Q: The target is a DUF1844 domain-containing protein from the PVC group: MPEASFSFFVTTLAMQATIALGDVPEPQTNKSQENLPQAKFIVDTLGMLQEKTKGNLTQEEAALIEGVLYELRMSYVQKTGGKK

The starting nanobody, numbered sequentially along its chain, is: QVQLQESGGGSVQAGGSLKLSCAASGRTFSSLSIGWFRQAPGQDREFVATIFPSGSTRYADSVKGRFTISRDNAKNTGYLQMNSLKPEDTAVYYCAASRFLFPRFRGLVEYWGQGTQVTVSS

Structure prediction before any mutation:
Amino acid sequence: MPEASFSFFVTTLAMQATIALGDVPEPQTNKSQENLPQAKFIVDTLGMLQEKTKGNLTQEEAALIEGVLYELRMSYVQKTGGKK
Amino acid sequence: QVQLQESGGGSVQAGGSLKLSCAASGRTFSSLSIGWFRQAPGQDREFVATIFPSGSTRYADSVKGRFTISRDNAKNTGYLQMNSLKPEDTAVYYCAASRFLFPRFRGLVEYWGQGTQVTVSS
Repeated sequence: MPEASFSFFVTTLAMQATIALGDVPEPQTNKSQENLPQAKFIVDTLGMLQEKTKGNLTQEEAALIEGVLYELRMSYVQKTGGKK
Repeated sequence: QVQLQESGGGSVQAGGSLKLSCAASGRTFSSLSIGWFRQAPGQDREFVATIFPSGSTRYADSVKGRFTISRDNAKNTGYLQMNSLKPEDTAVYYCAASRFLFPRFRGLVEYWGQGTQVTVSS
């Protein structure tokens, strides 16, 4: 299993955001449900983490969180029909 | 336990099209994300596309607009339609299935296929 790391934590949040976007079913219930306010909160949390860690990440860590944020923000915009 | 078998690979001239299939056996994978990765000689395996259980899709920038991922849960099969193929698309294409598929993190991939060769000649 993965060790406690920045990459593992970011991946865990990305998983939670993907569930909140309704793209993957909740593991315990095996049901999918959109919760866009929660998805936005998790995406904003990842953005805050990127800011707070600026200058302290390896190239791989920085690329990971940047890539995750790009993907999740695009998914969020698609789910909202572009209204944001 | 799920086993994945790719098919549909082969040789084609640049500008041509191929459709890859990924058949799953074992159990239904309707709750799993299906993805495609590819590996060219001397390169690391790179993300190509994923389709979530919701039907939402994501693509690598290098294939966006040319490739289309889809799934047929009734047949336990995922598909990758590859149009406007370029010599740079030459690679072994691997099907992947996992609850979560992220472009830059392959460590969570639960199932890999054996790969199918795609060769695009100029």

A: All structures and binding outcomes here come from computation, and none has been measured.

Q: The first variant makes the replacements R58T and F100T in the binder. What do the old residues touch, and how does it fare?

A: R58, in CDR2, forms a salt bridge with target E71, and F100, in CDR3, lies against target M15, I19 and V24. The variant scores below the starting design, which remains the parent, the best design so far. It cannot be placed reliably on the target, so its contacts are unknown. Losing either the charge pair or the large hydrophobic ring could be responsible.

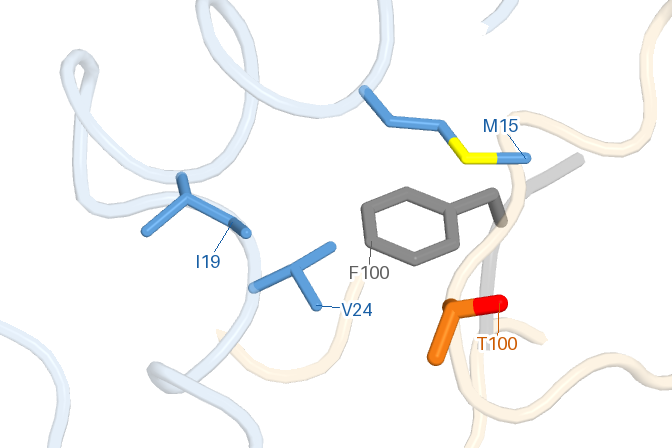
F100T laid onto the parent's pose, with the old side chain gray, the new one orange, and target M15, I19 and V24 blue. Dashes in these pictures mark polar contacts in a single prediction; the text goes by what most predictions agree on, which may be fewer bonds.

Q: What about S98G, F100L and L108Y, all in CDR3?

A: S98 has no lasting contact, F100 meets target M15, I19 and V24, and L108 touches target T11 and M15. Predicted affinity rises, and all three replacements pass into the new parent. G98 still makes no steady contact, L100 lies against target A14, M15 and T18, and Y108 keeps the leucine's partners. Binder S31, R99 and F102 gain target P25, M15 and E71 respectively, while binder F52 loses target V24 and F102 loses target A14. Leucine may fit the helix better and tyrosine may cover more of it, but no single replacement can be credited.

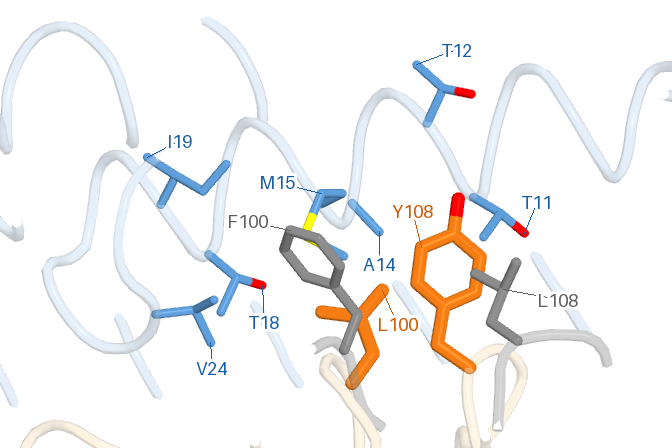
F100L and L108Y among target T11, A14, M15, T18, I19 and V24.

Q: What happens with S31E and L100F?

A: S31, in CDR1, touches target P25, and L100 touches target A14, M15 and T18. Computed binding goes down. E31 only grazes target P25 and N30, and F100 returns to target M15, I19 and V24. Binder R99 loses target M15, while binder F102 and R104 lose their packing and backbone hydrogen bond, respectively, with target E71. The ring may shift CDR3 unfavorably, though the glutamate could also contribute.

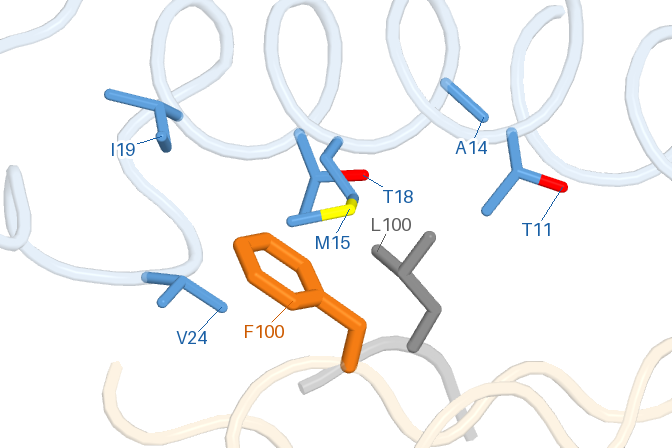
L100F beside target A14, M15, T18, I19 and V24.

Q: And S54L together with L100D?

A: S54, in CDR2, sits against target D23 and hydrogen bonds to it, including backbone to backbone. L100 rests on target A14, M15 and T18. Predicted affinity falls steeply, and no dependable binding arrangement emerges. Leucine removes a hydroxyl from a polar site, and aspartate brings charge to a largely nonpolar patch, so either could be costly.

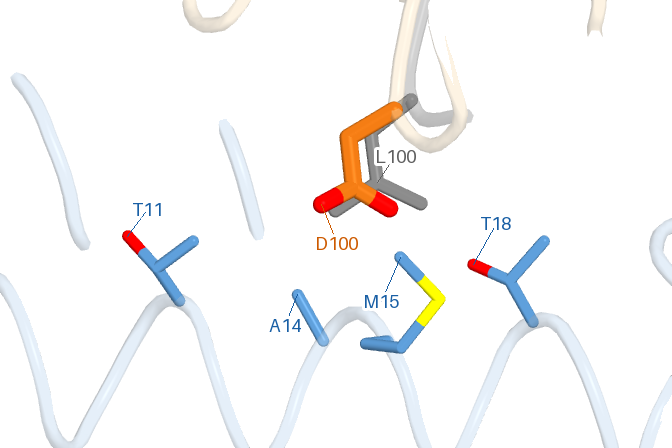
L100D laid onto the parent's pose near target T11, A14, M15 and T18.

Q: What does S54V do alone?

A: It replaces that same serine, hydrogen bonded to target D23. This variant scores far below the parent, and its position on the target is uncertain. Valine has no hydroxyl and branches close to the backbone, which suggests that this target loop needs a small, polar partner.

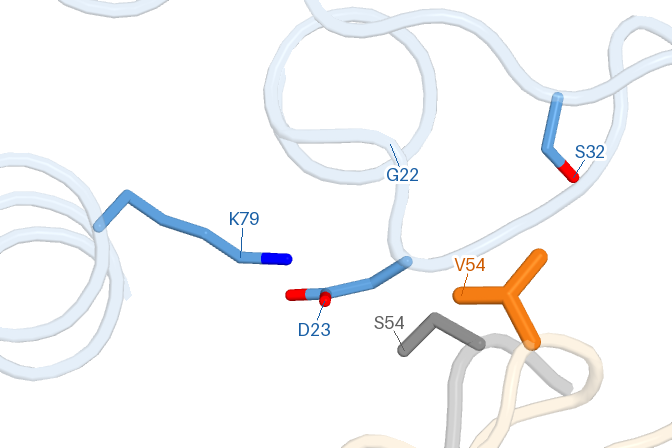
S54V with target G22, D23, S32 and K79.

Q: How does P103G turn out?

A: P103, in CDR3, leans on target E71. Computed binding goes down. Glycine hardly reaches E71, binder R104 stops packing against it, and binder R58 loses a hydrogen bond to target S75. New contacts from binder T57, R58 and Y108 to target Q78, M74 and T11, respectively, do not compensate. Proline probably supplies both a contact surface and stiffness that holds the loop in shape.

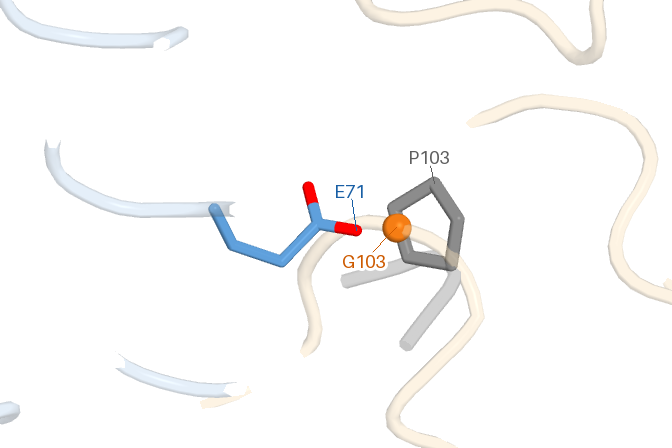
P103G next to target E71.

Q: What about its neighbor, with R104Y?

A: R104 lies against target Y70 and E71, with a backbone hydrogen bond to E71. The variant scores below the parent. Y104 touches target G67 and E71, without the hydrogen bond or the Y70 contact. A flexible, positive side chain may suit the surroundings of that glutamate better than a rigid, neutral ring.

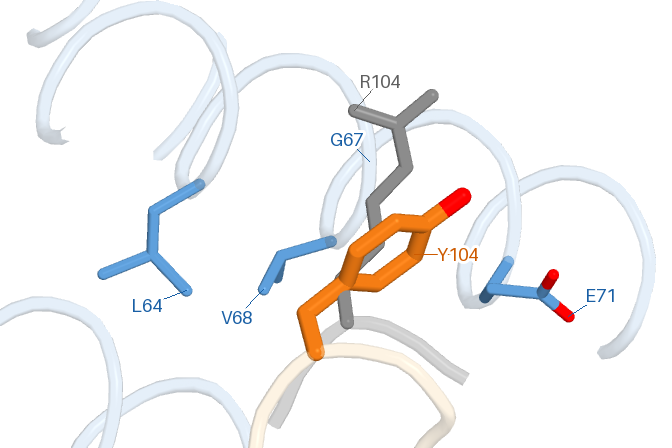
R104Y near target L64, G67, V68 and E71, with the parent laid onto the variant's pose.

Q: Suppose F105Y is paired with Y108L?

A: F105 covers target T11, A14, L64 and V68, and Y108 meets target T11 and M15. Predicted affinity falls. Y105 shifts to target A63 and L64 and hydrogen bonds to target E60, while L108 only brushes T11. Binder F102 gains target V68, but binder S31, P53 and R104 lose contacts. The added hydroxyl may draw the ring away from a nonpolar patch, and leucine seems to cover less of the helix; the two effects cannot be separated.

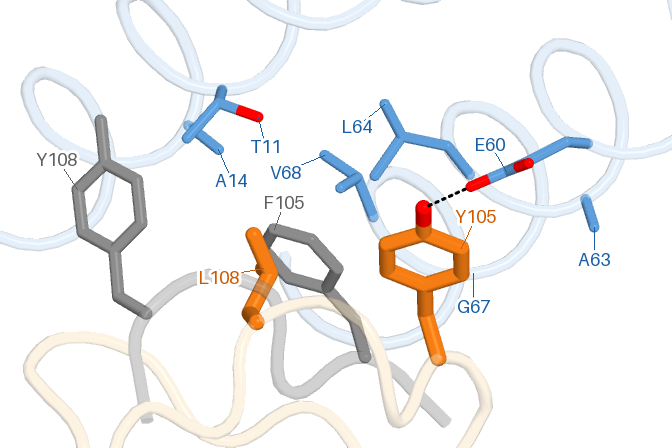
F105Y and Y108L with target T11, A14, E60, A63, L64 and V68.

Q: What comes of S54R with F102H?

A: S54 hydrogen bonds to target D23, and F102, in CDR3, rests against target E71. Computed binding goes down sharply, with no trustworthy pose to inspect. Arginine might seem a natural partner for aspartate, but it may be too large for the serine's place, in keeping with S54V. The more polar histidine could add a penalty of its own.

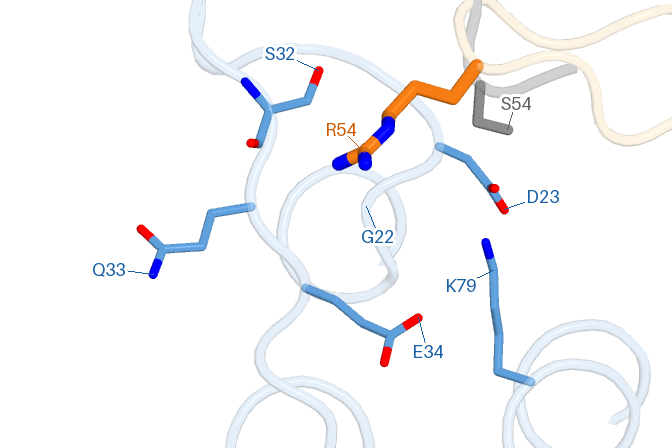
S54R laid onto the parent's pose near target G22, D23, E34 and K79.

Q: How do F52R, L101I and Y108A fare together?

A: F52, in CDR2, touches target D23, L101 in CDR3 has no regular partner, and Y108 touches target T11 and M15. They score below the parent. R52 makes a salt bridge with D23 and a hydrogen bond to target S75, while neither I101 nor A108 holds a contact. Binder R58 and F102 gain some packing, but R58 loses its bond to S75, and binder R104 loses target Y70 and its bond to target E71. These losses and the missing tyrosine ring plausibly outweigh the new charge pair.

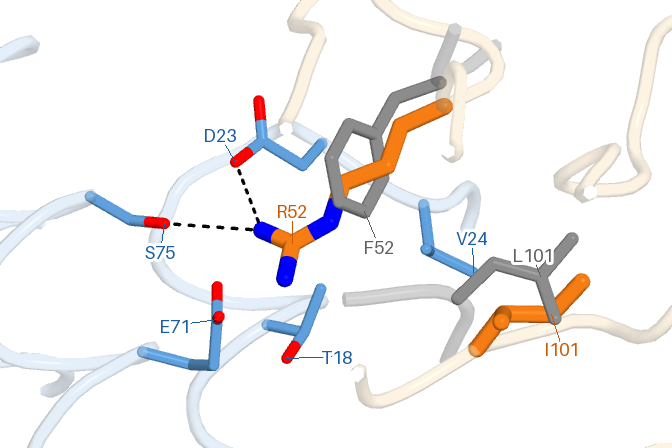
F52R and L101I with target T18, D23, V24, E71 and S75.

Q: And F52Y by itself?

A: In the parent, F52 touches only target D23. Predicted affinity rises, and this variant becomes the parent. Y52 spreads across target T18, D23 and V24. Binder R58, F102 and R104 gain target M74, V68 and A63 respectively, while binder S31, R58 and R104 lose target P25, S75 and Y70. Tyrosine probably suits this partly polar site by keeping the ring and adding a polar tip, although no hydrogen bond from it appears.

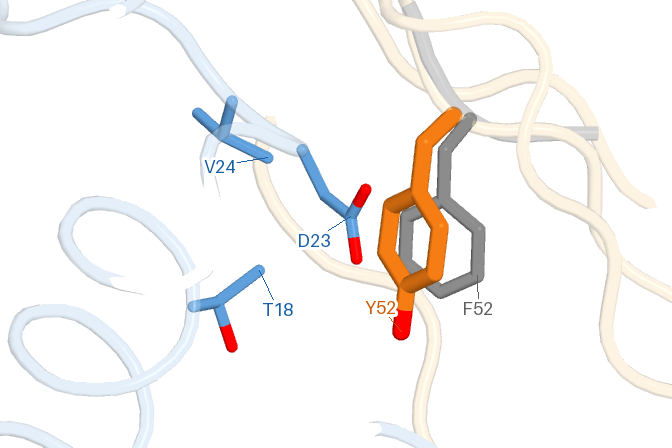
F52Y beside target T18, D23 and V24.

Q: What is the effect of R99T and L100M?

A: R99, in CDR3, lies on target M15, and L100 on target A14, M15 and T18. The pair scores far below the new parent. T99 still touches M15, M100 keeps A14 and M15 but not T18, and binder R104 loses target A63. Such modest contact changes do not explain so large a drop.

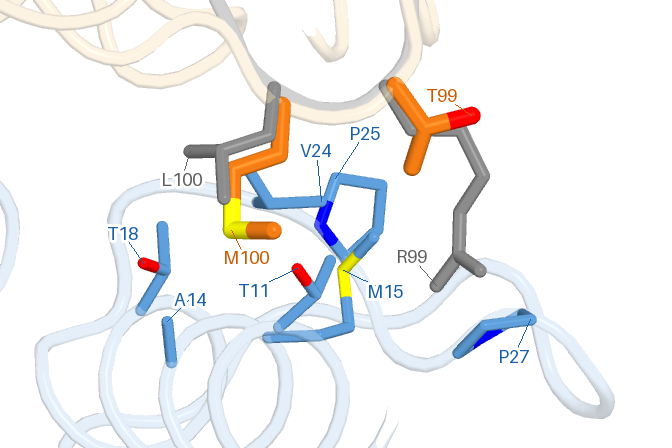
R99T and L100M near target A14, M15, T18, P25 and P27.

Q: What about combining S56R, R58H and R104Y?

A: S56, in CDR2, hydrogen bonds to target D23 and K79. R58 pairs with target E71 and touches target M74, and R104 touches target A63. Computed binding goes down, and the nanobody adopts a different pose. R56 forms a salt bridge with target E66 and meets target G67 and Y70, H58 lies on target E60 and L64, and Y104 reaches target P2, S7, F8 and T11. Removing the polar links of CDR2 may release the original pose, so the new contacts say little about each replacement individually.

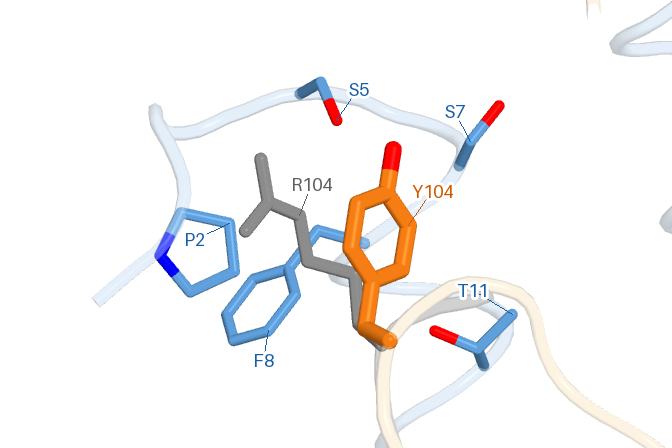
R104Y with target P2, S7, F8 and T11, the parent laid onto the variant's pose.

Q: How does a variant with S31E, L32Y and Y108L compare?

A: In CDR1, S31 skims target P25 and N30, and L32 has no steady contact. Y108 covers target T11 and M15 and hydrogen bonds to the T11 backbone. Predicted affinity falls a long way. E31 only skims the target loop, Y32 finds no partner, and L108 scarcely meets T11. Binder Y52 also loses target T18 and V24, and binder R104 loses target A63. Removing the ring and hydrogen bond of Y108 is a likely cause, but the CDR1 replacements may share the blame.

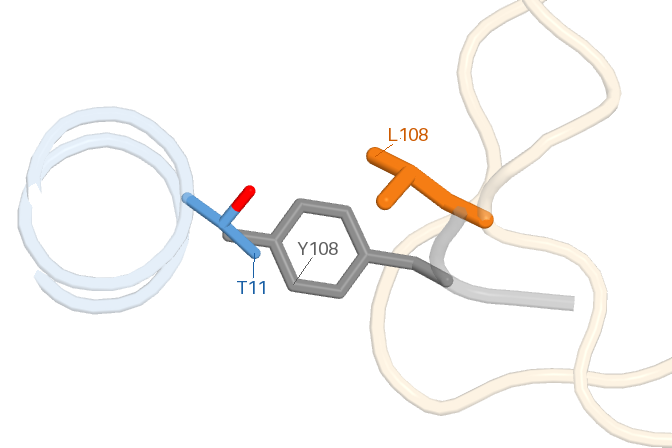
Y108L next to target T11, with the parent laid onto the variant's pose.

Q: What does R99V do on its own?

A: R99 rests on target M15. Computed binding goes down by a wide margin. V99 keeps that contact, and the only loss is between binder R104 and target A63, so the contacts leave the result unexplained. The earlier threonine is also short and branched, and arginine's length or charge may support the shape of CDR3 in a way neither can.

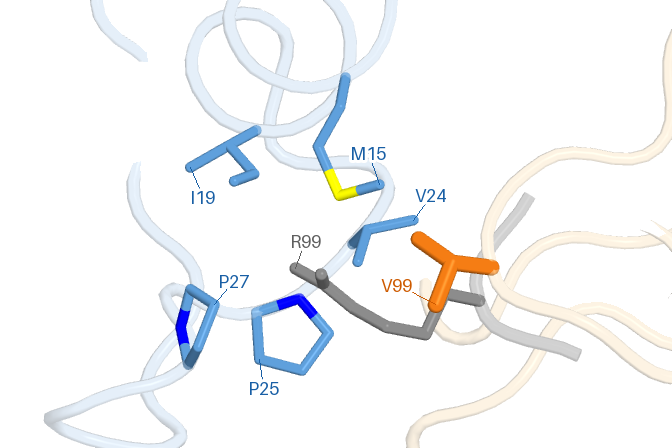
R99V among target M15, I19, V24, P25 and P27.

Q: And L101V with F105V?

A: L101 has no lasting contact, while F105 touches target T11 and L64. The variant scores above the parent and takes its place. V101 still has no steady partner, V105 keeps only T11, and binder R104 now reaches L64. Smaller nonpolar side chains may let CDR3 settle better against the helices, though which replacement matters is unresolved.

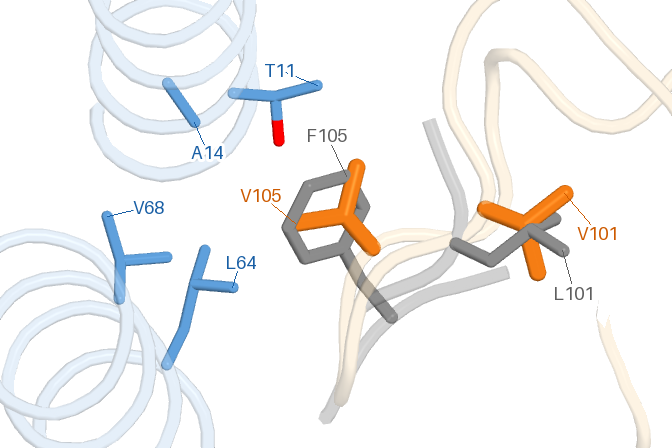
L101V and F105V with target T11, A14, L64 and V68.

Q: What happens with R58N?

A: R58 lies along target E71 and M74 and forms a salt bridge with E71. Predicted affinity falls sharply. N58 makes only a hydrogen bond to target S75. A short, neutral side chain apparently cannot substitute for arginine's reach and charge, which also fits the variants carrying threonine or histidine here.

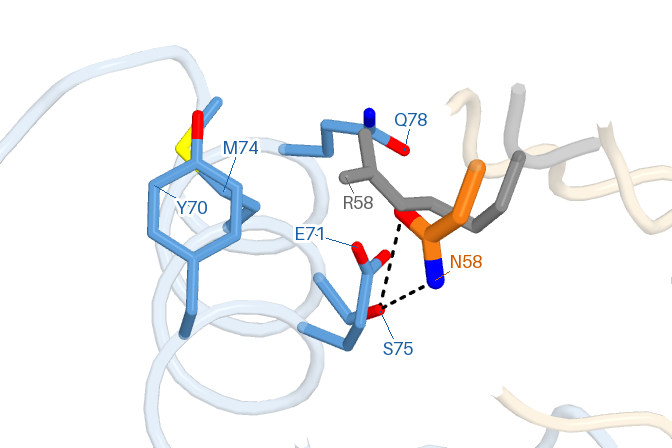
R58N near target Y70, E71, M74, S75 and Q78.

Q: Which design is the best overall?

A: The one carrying F52Y, S98G, F100L, L101V, F105V and L108Y. It scores far above the start, and its interface is predicted with moderate confidence. Its sequence is: QVQLQESGGGSVQAGGSLKLSCAASGRTFSSLSIGWFRQAPGQDREFVATIYPSGSTRYADSVKGRFTISRDNAKNTGYLQMNSLKPEDTAVYYCAAGRLVFPRVRGYVEYWGQGTQVTVSS

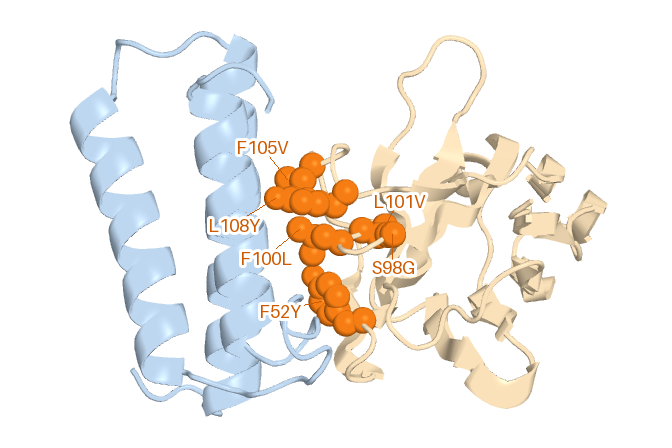
The whole final complex, with the target pale blue, the binder pale orange, and side chains that differ from the start as orange spheres.

Q: What does this target want from a binder?

A: At the target loop around D23, the predictions favor a CDR2 with tyrosine at 52 and small hydrogen-bonding serines at 54 and 56, the evidence being firmer for 54. They also favor arginine at binder 58, pairing with target E71.

Along the target helices, they favor a largely nonpolar CDR3 face: L100 on target M15 and T18, F102 on target V68, E71 and L72, P103 on target E71, a compact V105 on target T11, and Y108 on target T11 and M15. Arginines are preferred at binder 99, beside target M15 and P27, and at 104, beside target A63 and L64. The preferences at binder 100, 102, 105 and 108 rest on combined replacements and are less certain.

The predictions argue against bulk at binder 54, short neutral side chains at 58 or 99, glycine at 103, tyrosine at 104 and, more tentatively, polar residues at 100 or smaller ones at 108.